Designing a nanobody against a bacterial glutaredoxin

The target is a bacterial glutaredoxin, one of a family of small proteins that carry out thiol-disulfide exchange.

Target sequence, possibly one domain of the protein: MTDKVIIYTSPGCPDCAAVKNWLKKNNIQYTEIDITANSNADEAYKKFGVRIAPITVIDDKFFYGTFKDQKPNLEKIFKKS

Starting nanobody: QVQLQESGGGLVQAGGSLRLSCAASGSLEGGYFMGWYRQAPGKQREFVAISLPGGTEYAGSVKGRFTISRDNAKNTVYLQMNSLEPEDTAVYYCNVRLVRREYWGQGTQVTVSA

Predicted starting complex, target first:
Amino acid sequence: MTDKVIIYTSPGCPDCAAVKNWLKKNNIQYTEIDITANSNADEAYKKFGVRIAPITVIDDKFFYGTFKDQKPNLEKIFKKS
Amino acid sequence: QVQLQESGGGLVQAGGSLRLSCAASGSLEGGYFMGWYRQAPGKQREFVAISLPGGTEYAGSVKGRFTISRDNAKNTVYLQMNSLEPEDTAVYYCNVRLVRREYWGQGTQVTVSA
Repeated sequence: MTDKVIIYTSPGCPDCAAVKNWLKKNNIQYTEIDITANSNADEAYKKFGVRIAPITVIDDKFFYGTFKDQKPNLEKIFKKS
Repeated sequence: QVQLQESGGGLVQAGGSLRLSCAASGSLEGGYFMGWYRQAPGKQREFVAISLPGGTEYAGSVKGRFTISRDNAKNTVYLQMNSLEPEDTAVYYCNVRLVRREYWGQGTQVTVSA
């Protein structure tokens, strides 16, 4: 199964938890990547220009910043008809 | 579909300044990179400056002289070029990069006379 949603997170990140809780509440499956593990922060920087979680990747788009920053985009993608 | 329109090029004496602008039109959702590249006659296109979601980067040859800035509300990137030198003479191209797509402007000529 190919996941459409990937979230980069870090341990103890309140905004990461908020994004994950929003996705779970809305029954959206996602793959979680710990940005602090392996070379994931370097790869995220190369791909998105951002090293700081949360980063939410949906198909060919990515969103970053706090949950407050990301929520309008998540709602636009998943809550519209 | 994204369209890019550069402006601000021209002829300037060495030591002078120019400010380039690039406006992106179309739907730009989520994160994206905006930047500037240049190509002098007979040379390969080279990186000048880029505005990333997490910061800015410059080619070594322009650092301290050029400043990239960005107005996300207008999807516009600017390149302030100070202390211009004849070797800065080139066609300057605006670039926008998304996850799977890359867009280029038509280019704007910058000519720096000795």

The site spans target helix residues Y45, K47, F48 and K76, strand residues V57 and K61 to F63, and loop residues G49, V50, I52, D59, D60 and Y64. Numbering runs sequentially along each chain and follows no antibody scheme.

All structures and binding outcomes here come from a predictive model, and none is measured. Each candidate makes substitutions in the parent sequence, meaning the best nanobody so far.

Q: What does G31->A in CDR1 do?

A: It is predicted to impair binding. Neither the starting nanobody nor this candidate is placed reliably on the target, so contacts cannot explain the loss.

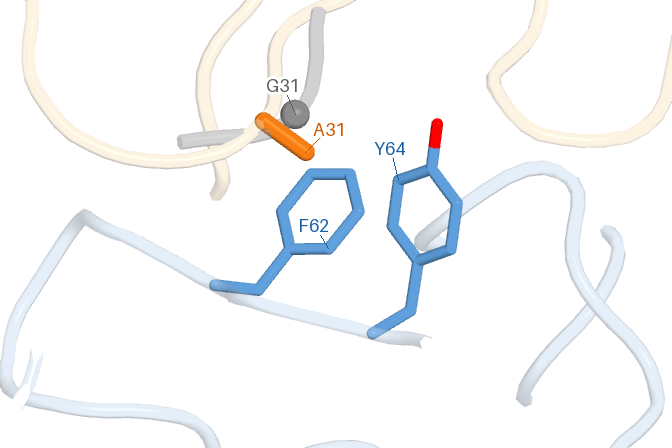
G31->A is shown with the old side chain in gray, the new one in orange, and target F62 and Y64 in blue. These views use one predicted model apiece and draw its polar contacts as dashes; only those that persist from model to model count as bonds in the text.

Q: How does V99->L in CDR3 fare?

A: It brings a large predicted gain and enters the parent sequence. The previously unsettled nanobody now takes a defined position, with L99 against target F48, D60, K61 and F62. Leucine is one carbon longer than valine, which probably lets it reach the two phenylalanine rings and bury hydrophobic surface.

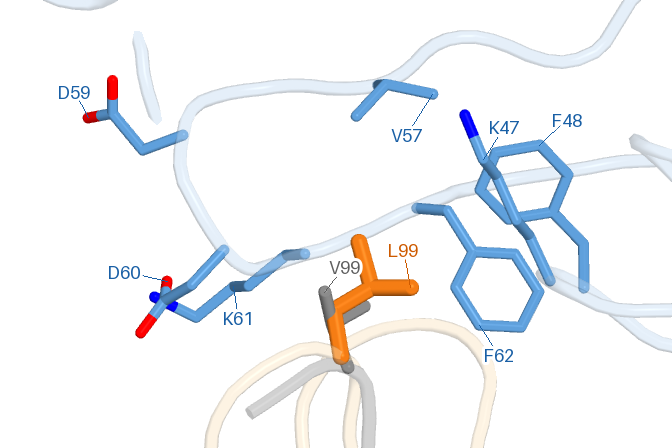
V99->L is shown among target F48, D60, K61 and F62.

Q: What comes of E29->D/P53->I, in CDR1 and CDR2?

A: This candidate is far less likely to bind, by the model. In the parent sequence, E29 forms salt bridges with target K61 and K76, while P53 rests on target F48, F62 and Y64. The candidate has no dependable placement, and this pair alone cannot show which substitution is responsible.

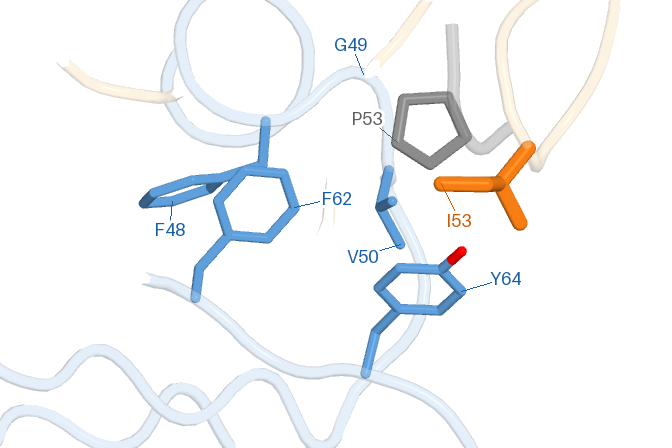
P53->I is shown beside target F48, F62 and Y64.

Q: What happens with P53->V?

A: The modelled interaction gets much weaker. Proline's contacts with the three target aromatics give way to an uncertain docking. Valine is hydrophobic and similar in size, so the loss suggests that proline's ring shape, or its restraint on the CDR2 backbone, matters.

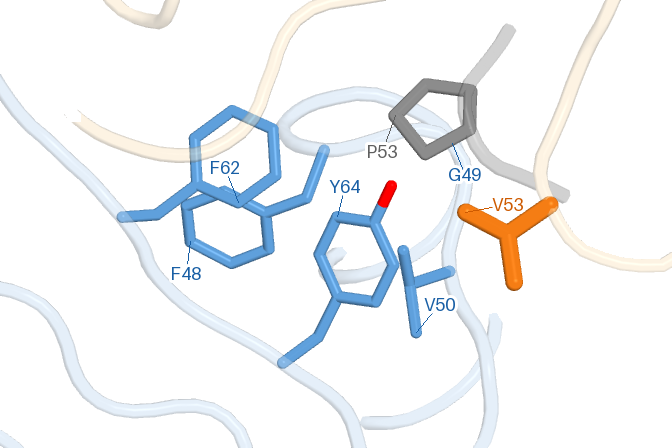
P53->V appears with target F48, F62 and Y64.

Q: What is the effect of F33->W/L52->F, in CDR1 and CDR2?

A: The pair is predicted to bind more weakly. F33 lies against target F48 and G49, whereas W33 keeps only F48 and adds a hydrogen bond to its backbone. F52, like leucine, touches target Y45 and G49. Elsewhere, binder P53 loses contact with target F48, and binder E57 loses its hydrogen bond to target Y45. The larger rings may displace CDR2, costing more than the new bond returns.

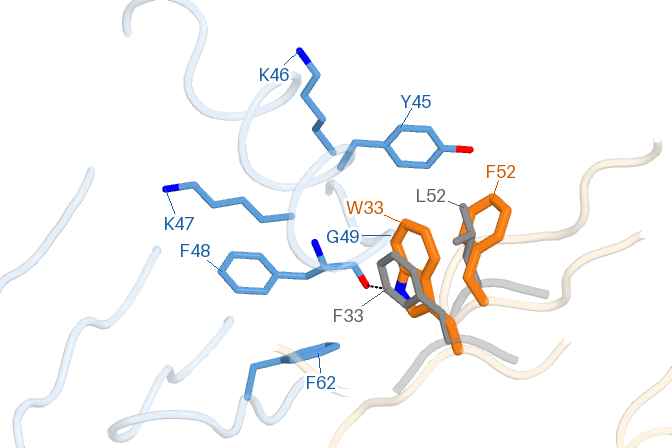
F33->W/L52->F is drawn with target Y45, F48 and G49.

Q: How does L99->W compare?

A: It is a predicted loss. Tryptophan keeps leucine's contacts with target F48, D60 and F62, adds K47 and V57, and gives up K61. Touching more residues need not mean fitting better: leucine seems to suit a space that valine underfills and tryptophan crowds.

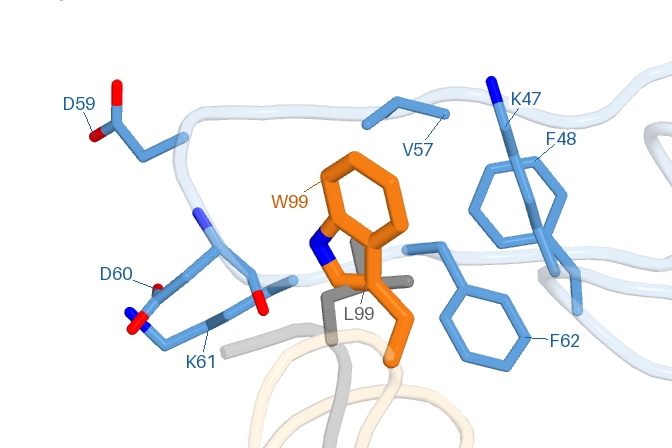
L99->W is shown among target K47, F48, V57, D60 and F62.

Q: What does E29->D do alone?

A: Predicted binding is about unchanged, and E29 stays. The shorter aspartate still lies against target K61 and forms salt bridges with K61 and K76, perhaps because lysines are flexible. This points to P53->I as the damaging half of the earlier pair.

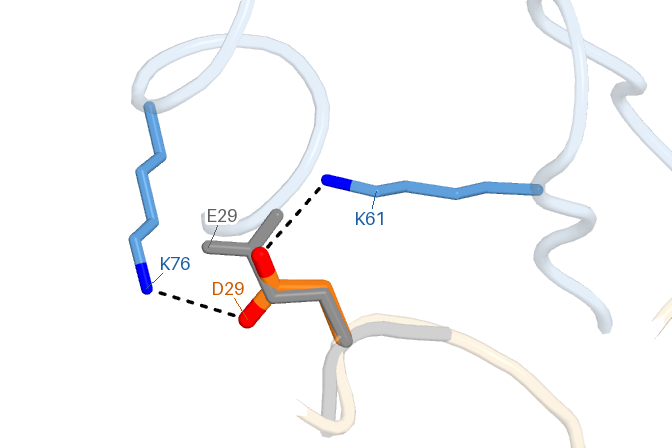
E29->D appears with target K61 and K76.

Q: What follows from F33->Y?

A: It is predicted to impair binding severely. Where phenylalanine meets target F48 and G49, adding a hydroxyl leaves the nanobody without a settled position. That polar group may lack room or a partner, though no contacts confirm this.

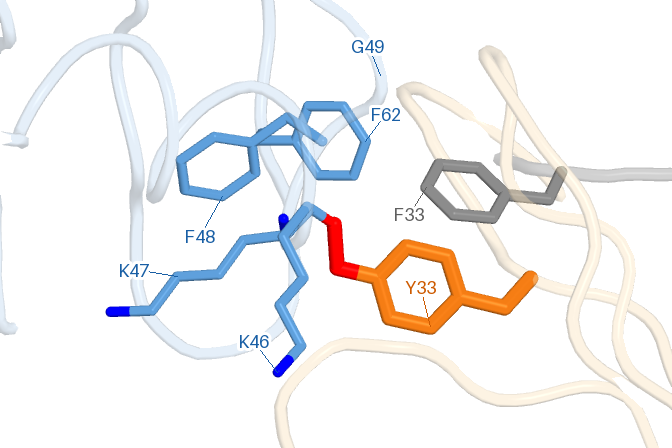
F33->Y is shown near target F48 and G49.

Q: How does G30->E/L52->H fare?

A: The result is a large predicted loss. G30 in CDR1 only grazes target F62 and F63, and L52 leans on target Y45 and G49. After the change, the model finds no convincing arrangement. Both substitutions bring polar groups near aromatic surface, and either could be at fault.

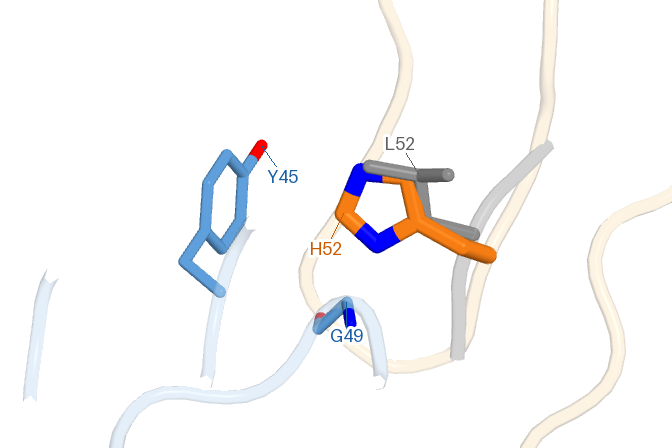
L52->H is shown with target Y45 and G49, the candidate being laid onto the parent's pose.

Q: What happens with G31->W?

A: The nanobody becomes much less likely to bind, by the model. G31 makes a backbone-to-backbone hydrogen bond with target F62, while the tryptophan candidate cannot be placed reliably. Such a close approach may leave little room for a side chain, which would also fit the alanine result.

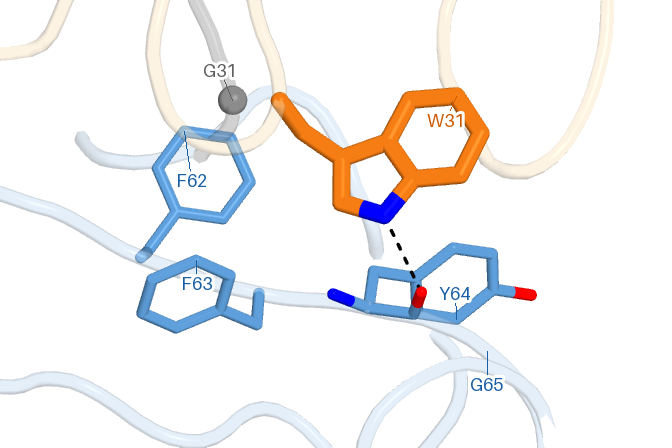
G31->W is drawn beside target F62, F63 and Y64.

Q: What comes of F33->S/R100->S?

A: The pair is predicted to improve binding, and both substitutions join the parent sequence. Position 33 gives up target F48 and G49 and keeps no lasting contact. In CDR3, R100 lies against target D60, which S100 merely brushes. Meanwhile, binder E57 gains packing against target Y45. Removing bulk may let CDR2 settle better, but neither serine can be credited separately.

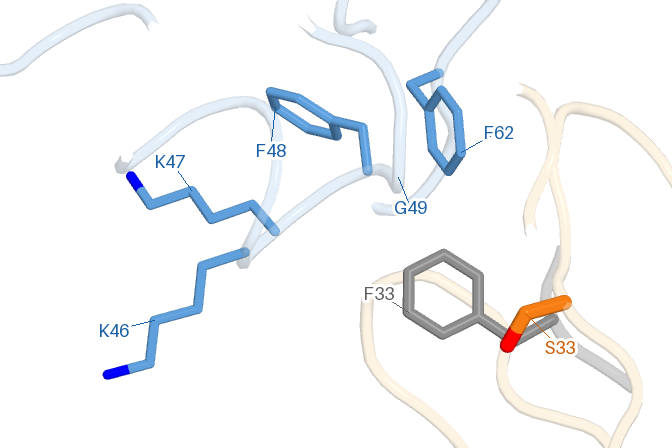
F33->S is shown near target F48 and G49.

Q: What does P53->I do alone in this parent sequence?

A: The candidate is predicted to bind far more weakly. P53 now nestles among target F48, G49, V50, F62 and Y64, and with isoleucine no clear docking remains. This substitution is therefore enough by itself to disrupt the modelled complex.

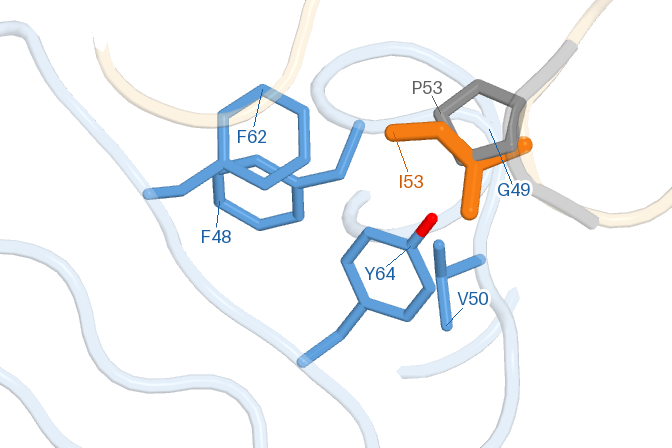
P53->I appears among target F48, G49, V50, F62 and Y64.

Q: What is the effect of G54->M in CDR2?

A: The modelled interaction gets stronger, and M54 is carried forward. It preserves glycine's backbone hydrogen bond with target G49 and adds contacts with target V50 and Y64. The flexible, nonpolar side chain probably covers hydrophobic surface that glycine leaves open.

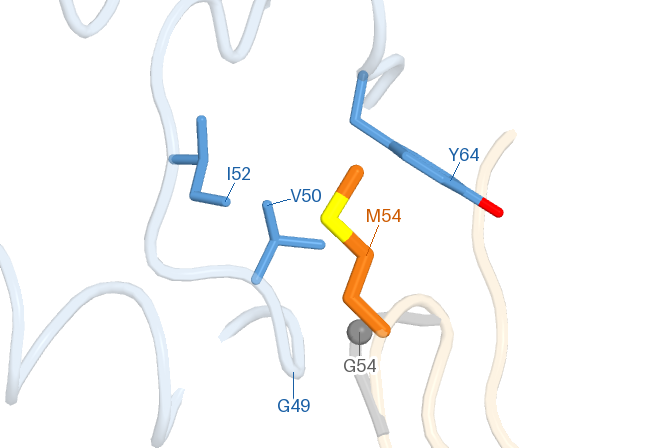
G54->M is drawn with target G49, V50 and Y64.

Q: How does P53->I fare next to M54?

A: It gives a large predicted loss. Proline's contacts with target F48, G49, V50, F62 and Y64 again yield to an unresolved placement, so the neighbouring methionine apparently cannot compensate.

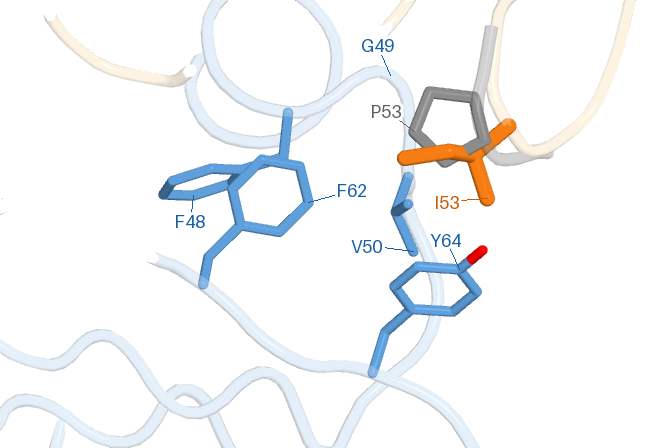
P53->I is shown with target F48, V50, F62 and Y64.

Q: What does E29->D/P53->I do in this background?

A: By the model, binding becomes far less likely. The candidate has no reliable position in which to retain E29's salt bridges or P53's packing. Given the single substitutions, isoleucine is the likely cause.

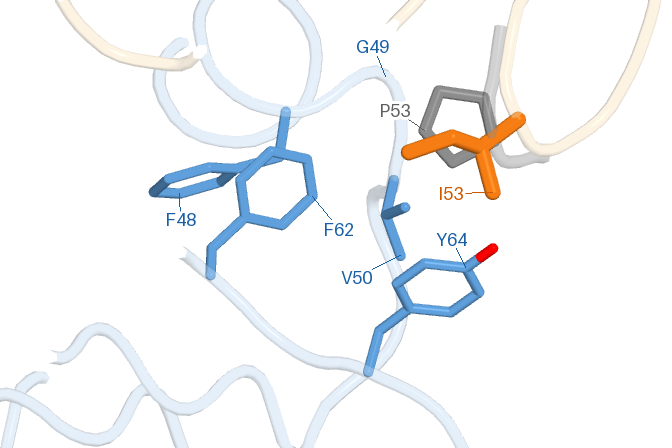
P53->I is drawn beside target F48, G49, F62 and Y64.

Q: What happens with M54->Y?

A: The modelled interaction weakens sharply. Tyrosine touches target I52 but loses both the backbone hydrogen bond with target G49 and the packing against V50 and Y64. Its rigid ring probably cannot follow methionine's path and shifts the loop.

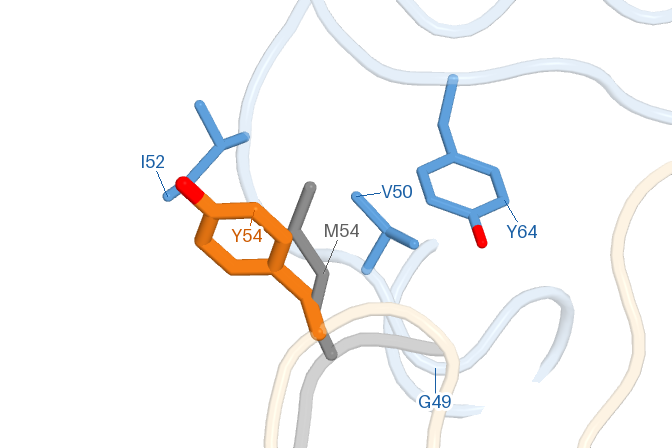
M54->Y appears with target G49, V50, I52 and Y64.

The best design carries F33->S/G54->M/V99->L/R100->S. By the model it is far more likely to bind than the start, although confidence in its interface is only moderate.

Final sequence: QVQLQESGGGLVQAGGSLRLSCAASGSLEGGYSMGWYRQAPGKQREFVAISLPMGTEYAGSVKGRFTISRDNAKNTVYLQMNSLEPEDTAVYYCNVRLLSREYWGQGTQVTVSA

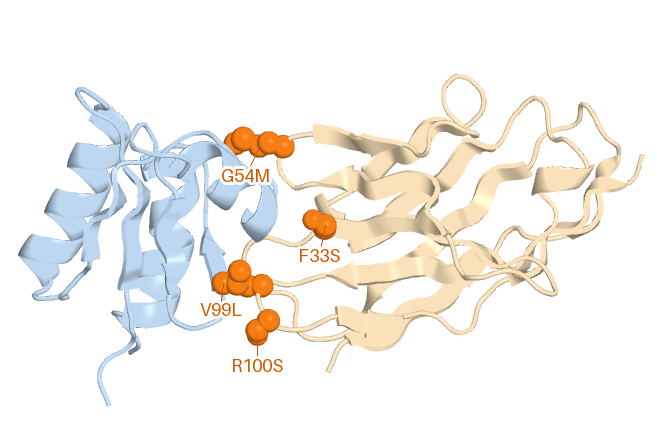
The whole complex is shown with the target in pale blue, the nanobody in pale orange, and the substituted side chains as orange spheres.

The predictions favor a binder that covers the target's aromatic patch with moderately sized nonpolar side chains. Leucine at binder position 99 meets target F48, D60 and K61, proline at 53 sits among target F48, F62 and Y64, and methionine at 54 reaches target V50 and Y64. Leucine at 52 covers target Y45 and G49, though it is never varied alone.

Around this core, the favored design has backbone hydrogen bonds from binder G31 to target F62 and from binder M54 to target G49, plus a hydrogen bond from binder E57 to target Y45. Either acidic residue at binder position 29 suits target K61 and K76, and serines at 33 and 100 are favored as a pair. In the binder, the predictions argue against replacing G31, exchanging P53 for valine or isoleucine, and introducing larger aromatic rings at 33, 54 or 99.